The binder covered a surface of the alphaproteobacterial toxin CcdB where several loops lay beside the end of the last helix, a mixture of nonpolar side chains, exposed backbone and charged residues.

Target sequence: MAQFDVYRVRGNVLVIDCQSDLLSDLQTRFVVPLRPTDAVIVKRLTPSFTINGQALTMVTPLARAIDIRDIEAIVTTLEAAQSEIKAALDMLISGY

The starting design was a 63-residue minibinder with two helices: SERLRELERKLSELITQLIALIIRYKAMKRKGASKEVLELFIKLIKETIQEIKETIKEIKEEQ

Predicted structure:
């Protein structure tokens, strides 16, 4: 369980772990859902990634905390895309 | 039942999500957020409402 891992969680939902590894003692993770890419995309706020051949969009406005007990599997990591993920989070917080 | 409890938890989470989205939408509209951002929030609100409707239907089927 690490920052930028993609989890499948309870309810068959995919999420990106956005929490710092330095805060791994918490019983929750700050995550953002991944959903099939659709027609409404906001540049920098909702980036898209390919996971197992499927285009998925990071739906940054739906960021939330989840209980670690809801994590069912680690699917992959998006560590290589961390710059885009961090930029999306910065845009949510700062508006740019 | 276990399934009914999980559906009720899901419904509670969706209602919380819907309220948060509406509050954020209203605040962002008041402050002049871009059309693209407002459209994204409208879409998320509509999708959340649809998920709530489906979850209520599933709860009724479990009773």
């Amino acid at each position: 369980m690490a920052q930028f891992d993609v989890y499948r969680v309870r309810g068959n939902v995919l999420v990106i772990d956005c929490q710092s590894d330095l805060l791994s003692d918490l019983q929750t993770r700050f995550v953002v859902p991944l959903r099939p890419t659709d027609a409404v995309i906001v540049k920098r706020l909702t980036p898209s990634f390919t996971i197992n051949g499927q285009a998925l969009t990071m739906v940054t406005p739906l960021a939330r905390a989840i209980d670690i007990r809801d994590i069912e599997a680690i699917v992959t990591t998006l560590e290589a895309a961390q710059s885009e993920i961090k930029a999306a989070l910065d845009m949510l917080i700062s508006g740019y | 039942s276990e399934r009914l409890r999980e559906l009720e938890r899901k419904l509670s989470e969706l209602i919380t999500q819907l309220i948060a989205l509406i509050i954020r939408y209203k605040a962002m509209k008041r402050k002049g957020a871009s059309k693209e951002v407002l459209e994204l929030f409208i879409k998320l609100i509509k999708e959340t409402i649809q998920e709530i409707k489906e979850t209520i239907k599933e709860i009724k089927e479990e009773q």

All structures here were computed, and every verdict on binding came from a predicted assessment of the interface, not from a measurement. Each variant was made by editing the incumbent, meaning the best binder so far, and was compared with it.

The first variant, E13Y+K43I, was predicted to impair binding. It replaced a charged residue on each binder helix with a more hydrophobic one. Neither it nor the starting design could be placed reliably on the target, so contacts offered no explanation.

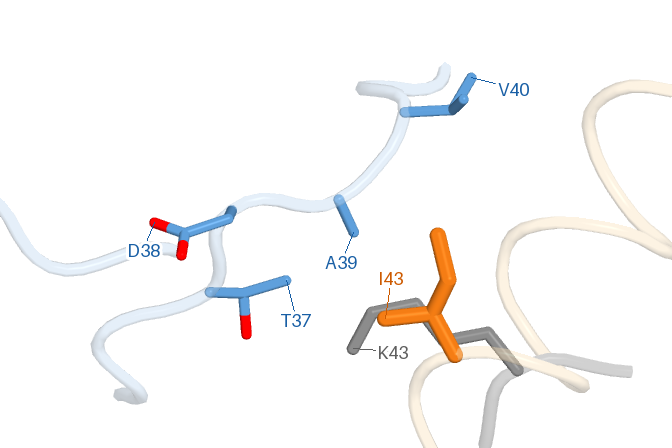
K43I is shown near target Thr37, Asp38, Ala39 and Val40, with the old side chain in gray, the new one in orange and the target's residues in blue. Here and below, any dashes link polar atoms that lie close in one sampled model; only those that persist from model to model count as bonds in the text.

E6K+E39Q left predicted affinity about the same. Reversing a charge on the binder's first helix and neutralizing one on the second still produced no dependable binding mode, and the starting design remained the incumbent.

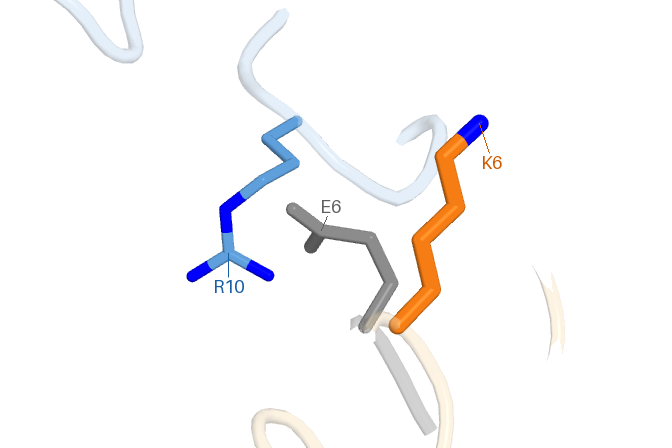
E6K is shown with target Arg10.

The single edit M28F was predicted to improve binding. With methionine at this first-helix position, the binder's placement had been uncertain, whereas Phe28 rested against target Leu92. A rigid aromatic ring plausibly offered the leucine a broader nonpolar face than a flexible chain could. This variant became the incumbent.

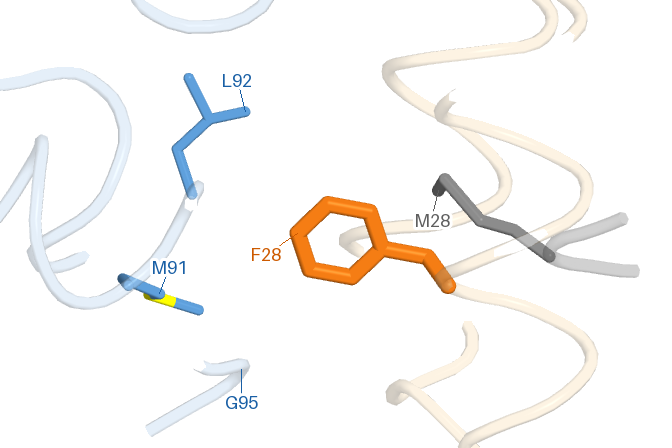
M28F is shown beside target Met91, Leu92 and Gly95.

With R24E+E51L, predicted affinity was lower. Binder Arg24 had lain against target Leu92, and binder Glu51 had only grazed target Arg35, but the variant had no clear placement. The shorter, acidic glutamate may have been unable to reproduce arginine's packing, although the effects of the two edits could not be separated.

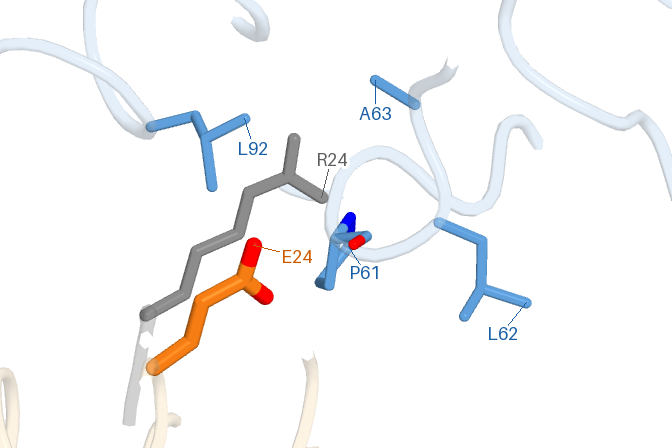
R24E is shown with target Pro61, Leu62, Ala63 and Leu92.

E8K+A27K was predicted to boost binding greatly. Binder position 8 made no lasting contact before or after. Binder Ala27 had made none either, but Lys27 reached the backbone of target Ile93 and formed a hydrogen bond. Binder Lys31 also gained a hydrogen bond to the backbone of target Ser94 and packing against target Tyr96. Carbonyls at the end of a helix often lack partners and suit a long, positive donor, so A27K seemed the likelier cause, though it was not tested alone. Both edits were carried forward.

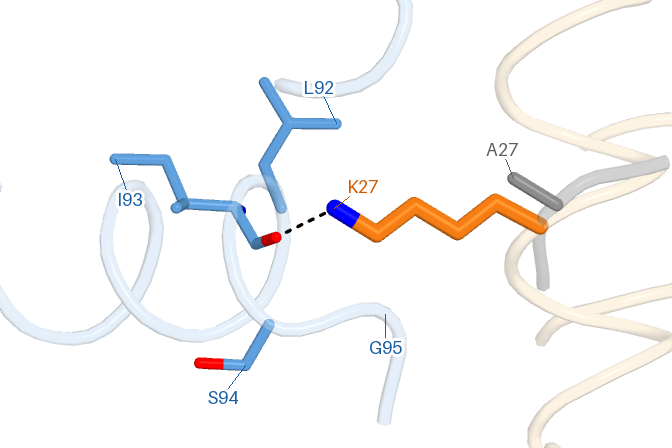
A27K is shown beside target Leu92, Ile93, Ser94 and Gly95.

Predicted affinity was far lower for L21S+K31Y. In the incumbent, binder Leu21 sat against target Pro61 and Leu62, while binder Lys31 engaged target Ser94 and Tyr96. The variant could not be positioned with confidence. Serine was probably too small and polar to cover the nonpolar loop, and tyrosine lacked lysine's charge and flexibility, so either edit could have been costly.

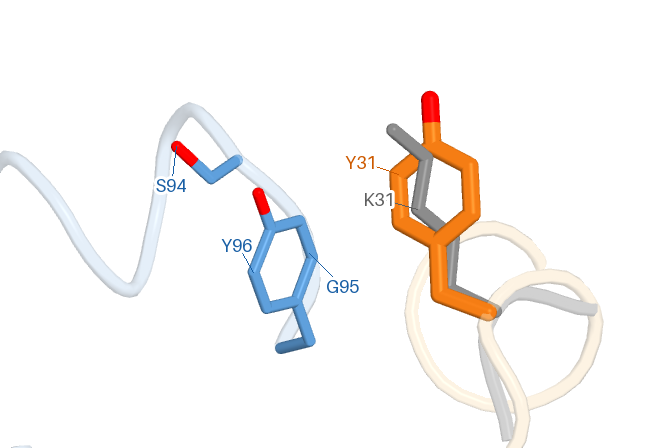
K31Y is shown near target Ser94, Gly95 and Tyr96, with the variant laid onto the earlier design's pose.

R24Y+K43W was predicted to diminish binding sharply. Binder Arg24 had donated hydrogen bonds to the backbone of target Pro61 and Ala63 and leaned on that alanine, while binder Lys43 lay against target Val40. With aromatic rings at both positions, no reliable arrangement emerged. Tyrosine presumably could not bridge the loop's carbonyls as a guanidinium group could, and tryptophan's bulk may have added to the loss.

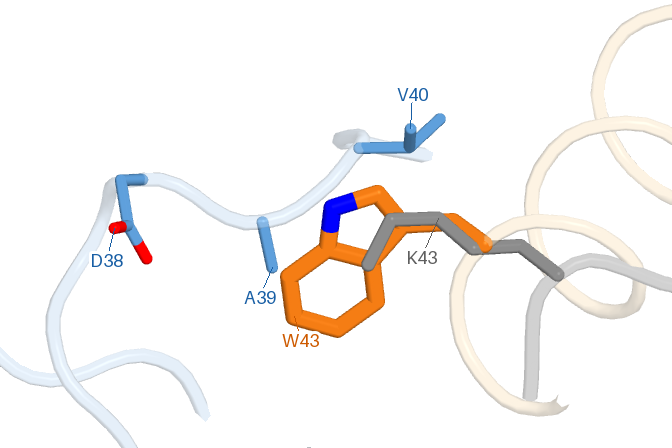
K43W is shown with target Asp38, Ala39 and Val40.

For Q17M+F41Q, predicted affinity was much lower. Binder Gln17 had packed against target Leu62, and binder Phe41 against target Pro61, whereas the variant found no settled position. Aromatic rings stack well on proline, which made the polar replacement of Phe41 a reasonable suspect without clearing Q17M.

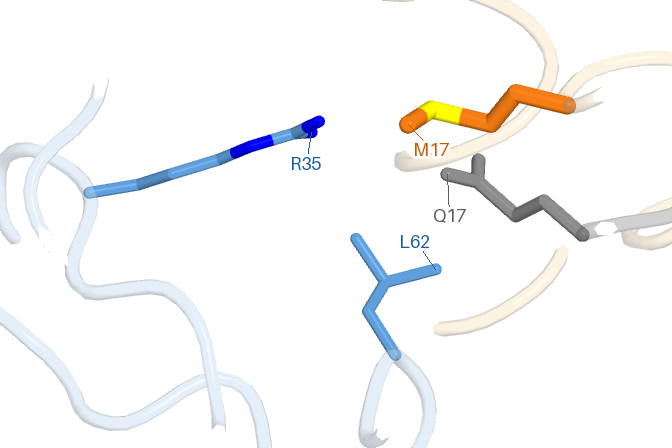
Q17M is shown near target Arg35 and Leu62.

R24M+F28Y was predicted to impair binding severely. Binder Met24 only brushed target Pro61, having no side-chain donor for the backbone hydrogen bonds that arginine had made. Binder Tyr28 exchanged phenylalanine's packing against target Leu92 and Gly95 for a hydrogen bond to the Leu92 backbone. Elsewhere, binder Leu21 lost contact with target Pro61, and binder Lys27 lost its bond to target Ile93. A like-charge approach between binder Glu13 and target Asp70 disappeared, but another arose between binder Glu47 and target Asp38. The new hydrogen bond apparently did not repay the losses.

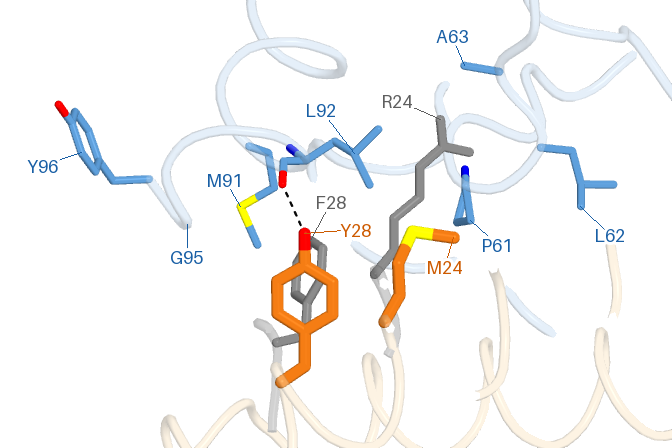
R24M+F28Y is shown with target residues including Pro61, Ala63, Leu92 and Gly95.

E36L alone was predicted to diminish binding greatly. Binder Glu36, on the second helix, had skimmed target Val42, and leucine made similarly faint contact with target Ile41 and Val42. On the other helix, binder Lys31 lost its hold on target Ser94 and Tyr96. The local contacts did not explain so large an effect, which may have come from a shift in how the binder sat.

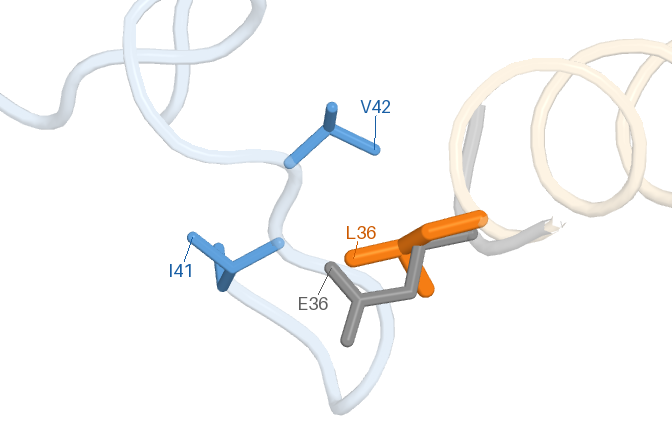
E36L is shown beside target Ile41 and Val42.

Predicted affinity was higher with K29R+V37A. Binder position 29 had no consistent target partner as either residue. Binder Val37 had lightly touched target Val42, Leu45 and Met91, while Ala37 grazed only Val42. Binder Phe28 now reached target Leu45, binder Lys27 packed against target Ser94, and binder Arg9 formed a salt bridge with target Asp70, although binder Lys31 gave up its hydrogen bond to Ser94. The smaller alanine may have let the phenylalanine settle further in, but neither edit was isolated. Both entered the new incumbent.

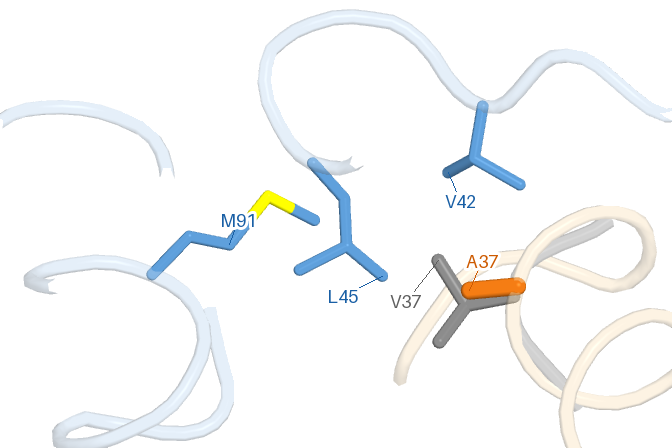
V37A is shown with target Val42, Leu45 and Met91.

E58A+E62A made little difference to predicted affinity. Both positions lay toward the end of the binder's second helix and engaged the target neither as glutamate nor as alanine. The edits were not kept.

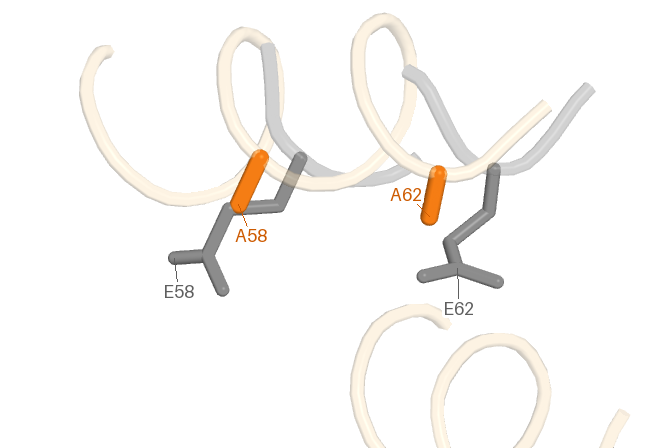
E58A+E62A is shown, with no target residue close enough to draw.

With L11R+I19K, predicted affinity was essentially unchanged. Two nonpolar residues on the binder's first helix became positively charged, but neither position held a stable target contact before or after, which probably accounted for the tolerance. The incumbent stayed.

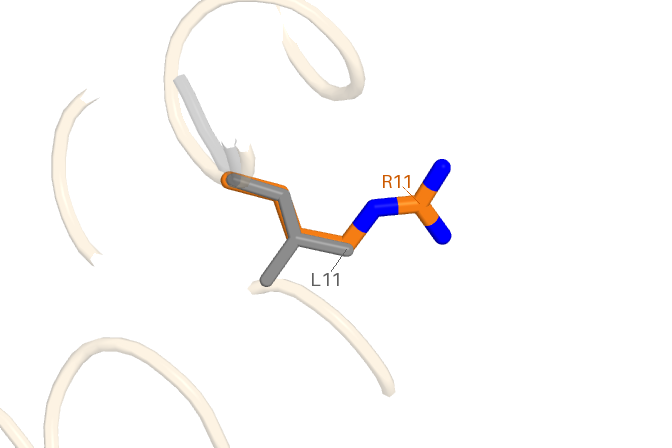
L11R is shown without any target residue in drawing range.

I19K by itself was predicted to leave binding much as it was, and was not adopted. Binder position 19 again had no regular partner on the target. This suggested that the preceding pair had not concealed two opposing effects.

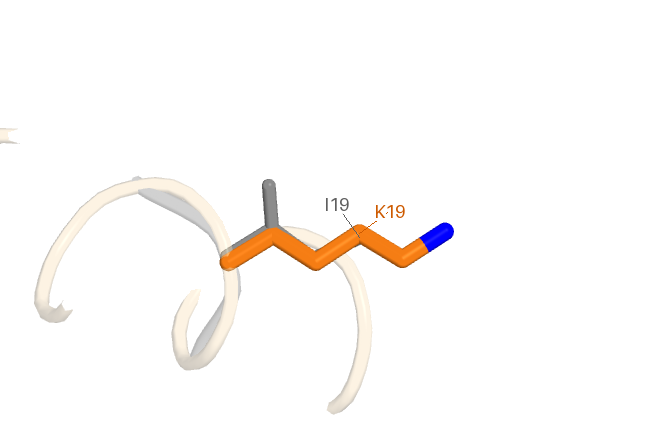
I19K is shown, with no target residue near enough to appear.

K43F+E47Q was predicted to impair binding. Binder Glu47 had formed a salt bridge with target Arg35, and glutamine kept a hydrogen bond there but lost the charge attraction. Binder Phe43 did not retain lysine's slight touch on target Val40, and binder Lys27 no longer packed against target Ser94. Losing the ion pair was a plausible cause, though K43F could have contributed.

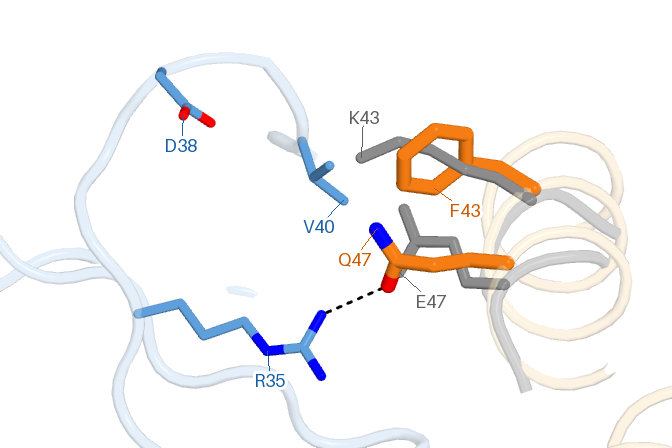
K43F+E47Q is shown with target Arg35, Asp38 and Val40.

R24S+F41M gave a far lower predicted affinity. Binder Arg24 had hydrogen-bonded to the backbone of target Pro61 and Ala63 while lying against target Ala63 and Leu92, and binder Phe41 had covered Pro61. The variant lacked a trustworthy placement. Serine was presumably too short to span the target's loop and helix, and methionine offered the proline no flat ring.

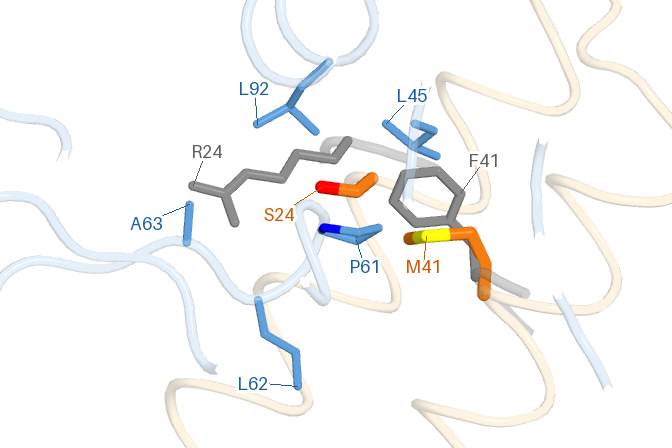
R24S+F41M is shown among target Leu45, Pro61, Leu62, Ala63 and Leu92.

Predicted affinity held roughly level with A20T+E39D, so the incumbent stood. Neither binder position had a persistent target contact in either form, and the modest changes in size seemed easy to accommodate.

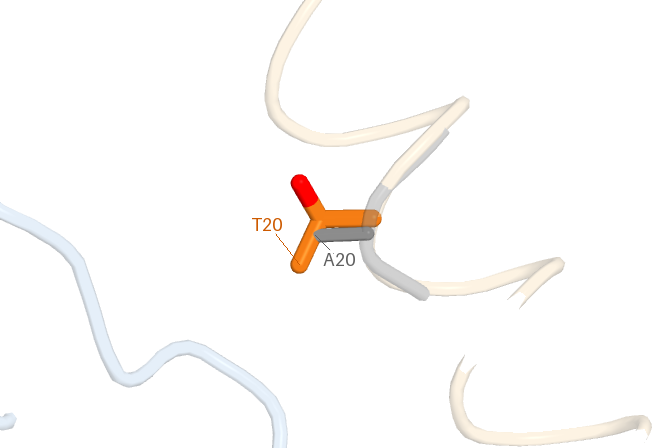
A20T is shown, with no target residue close enough to include.

F28I+A33P was predicted to diminish binding by a large margin. Binder Phe28 had nestled among target Leu45, Met91, Leu92 and Gly95, and Ala33, in the binder's connecting loop, had just reached Gly95. No dependable complex was modelled for the variant. Branched isoleucine may have filled the ring's space poorly, proline may have distorted the turn between the helices, or both.

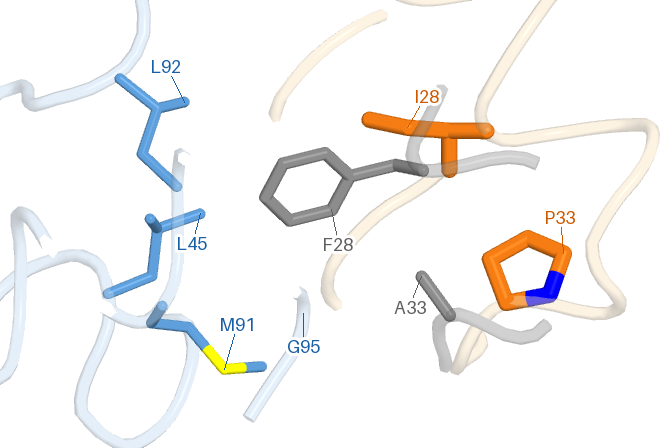
F28I+A33P is shown with target Leu45, Met91, Leu92 and Gly95.

E6D had no appreciable effect on predicted affinity and was not retained. Binder Glu6 had formed a salt bridge with target Arg10, which the shorter aspartate did not maintain. That bridge appeared dispensable, perhaps because binder Glu13 also paired with the same arginine.

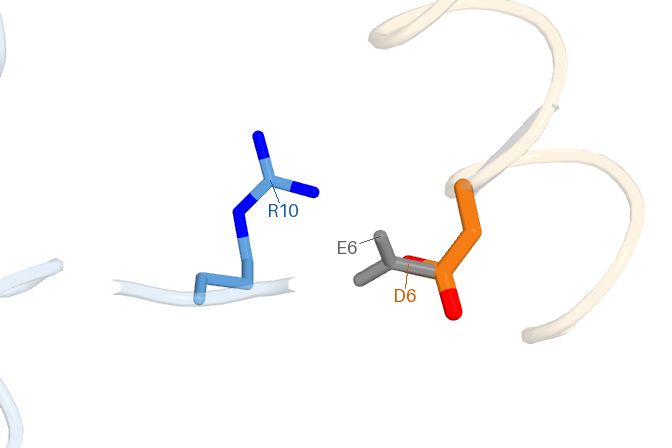
E6D is shown near target Arg10.

The best design overall carried E8K+A27K+M28F+K29R+V37A. Its interface was modelled with confidence, and its predicted affinity was far higher than that of the starting design.

Final sequence: SERLRELKRKLSELITQLIALIIRYKKFRRKGASKEALELFIKLIKETIQEIKETIKEIKEEQ

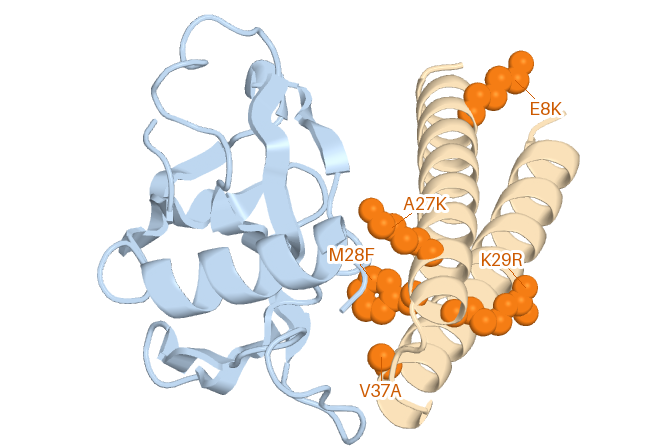
The whole final complex is shown with the target in pale blue, the binder in pale orange and the side chains that differ from the start as orange spheres.

Taken together, the predictions favored a binder that covered the target's nonpolar patches and offered long, positive donors to the backbone beside them. On the binder's first helix, that meant phenylalanine at 28 against target Leu45, Met91, Leu92 and Gly95, the only gain traced to a single edit. It also meant arginine at 24 for the backbone of target Pro61 and Ala63, and lysines at 27 and 31 at the end of the target's last helix. Binder Gln17, Leu21, Phe41 and Leu44 together covered target Pro61 and Leu62, and binder Leu40 extended the cover to target Val40 and Val42, although positions 40 and 44 were never edited. A small residue at binder position 37 and an acid at 47, facing target Arg35, were also favored, on the evidence of paired edits.

The predictions argued against replacing binder Arg24, exchanging Phe28 for tyrosine or isoleucine, removing the ring at 41 or making 21 polar, with the caution that each of these changes came with a second edit. The same caution applied to hydrophobic residues at binder position 43 and proline at 33, whereas leucine at 36 sharply lowered predicted affinity by itself. Binder positions 6, 11, 19, 20, 39, 58 and 62 tolerated the replacements tried but offered no predicted gain.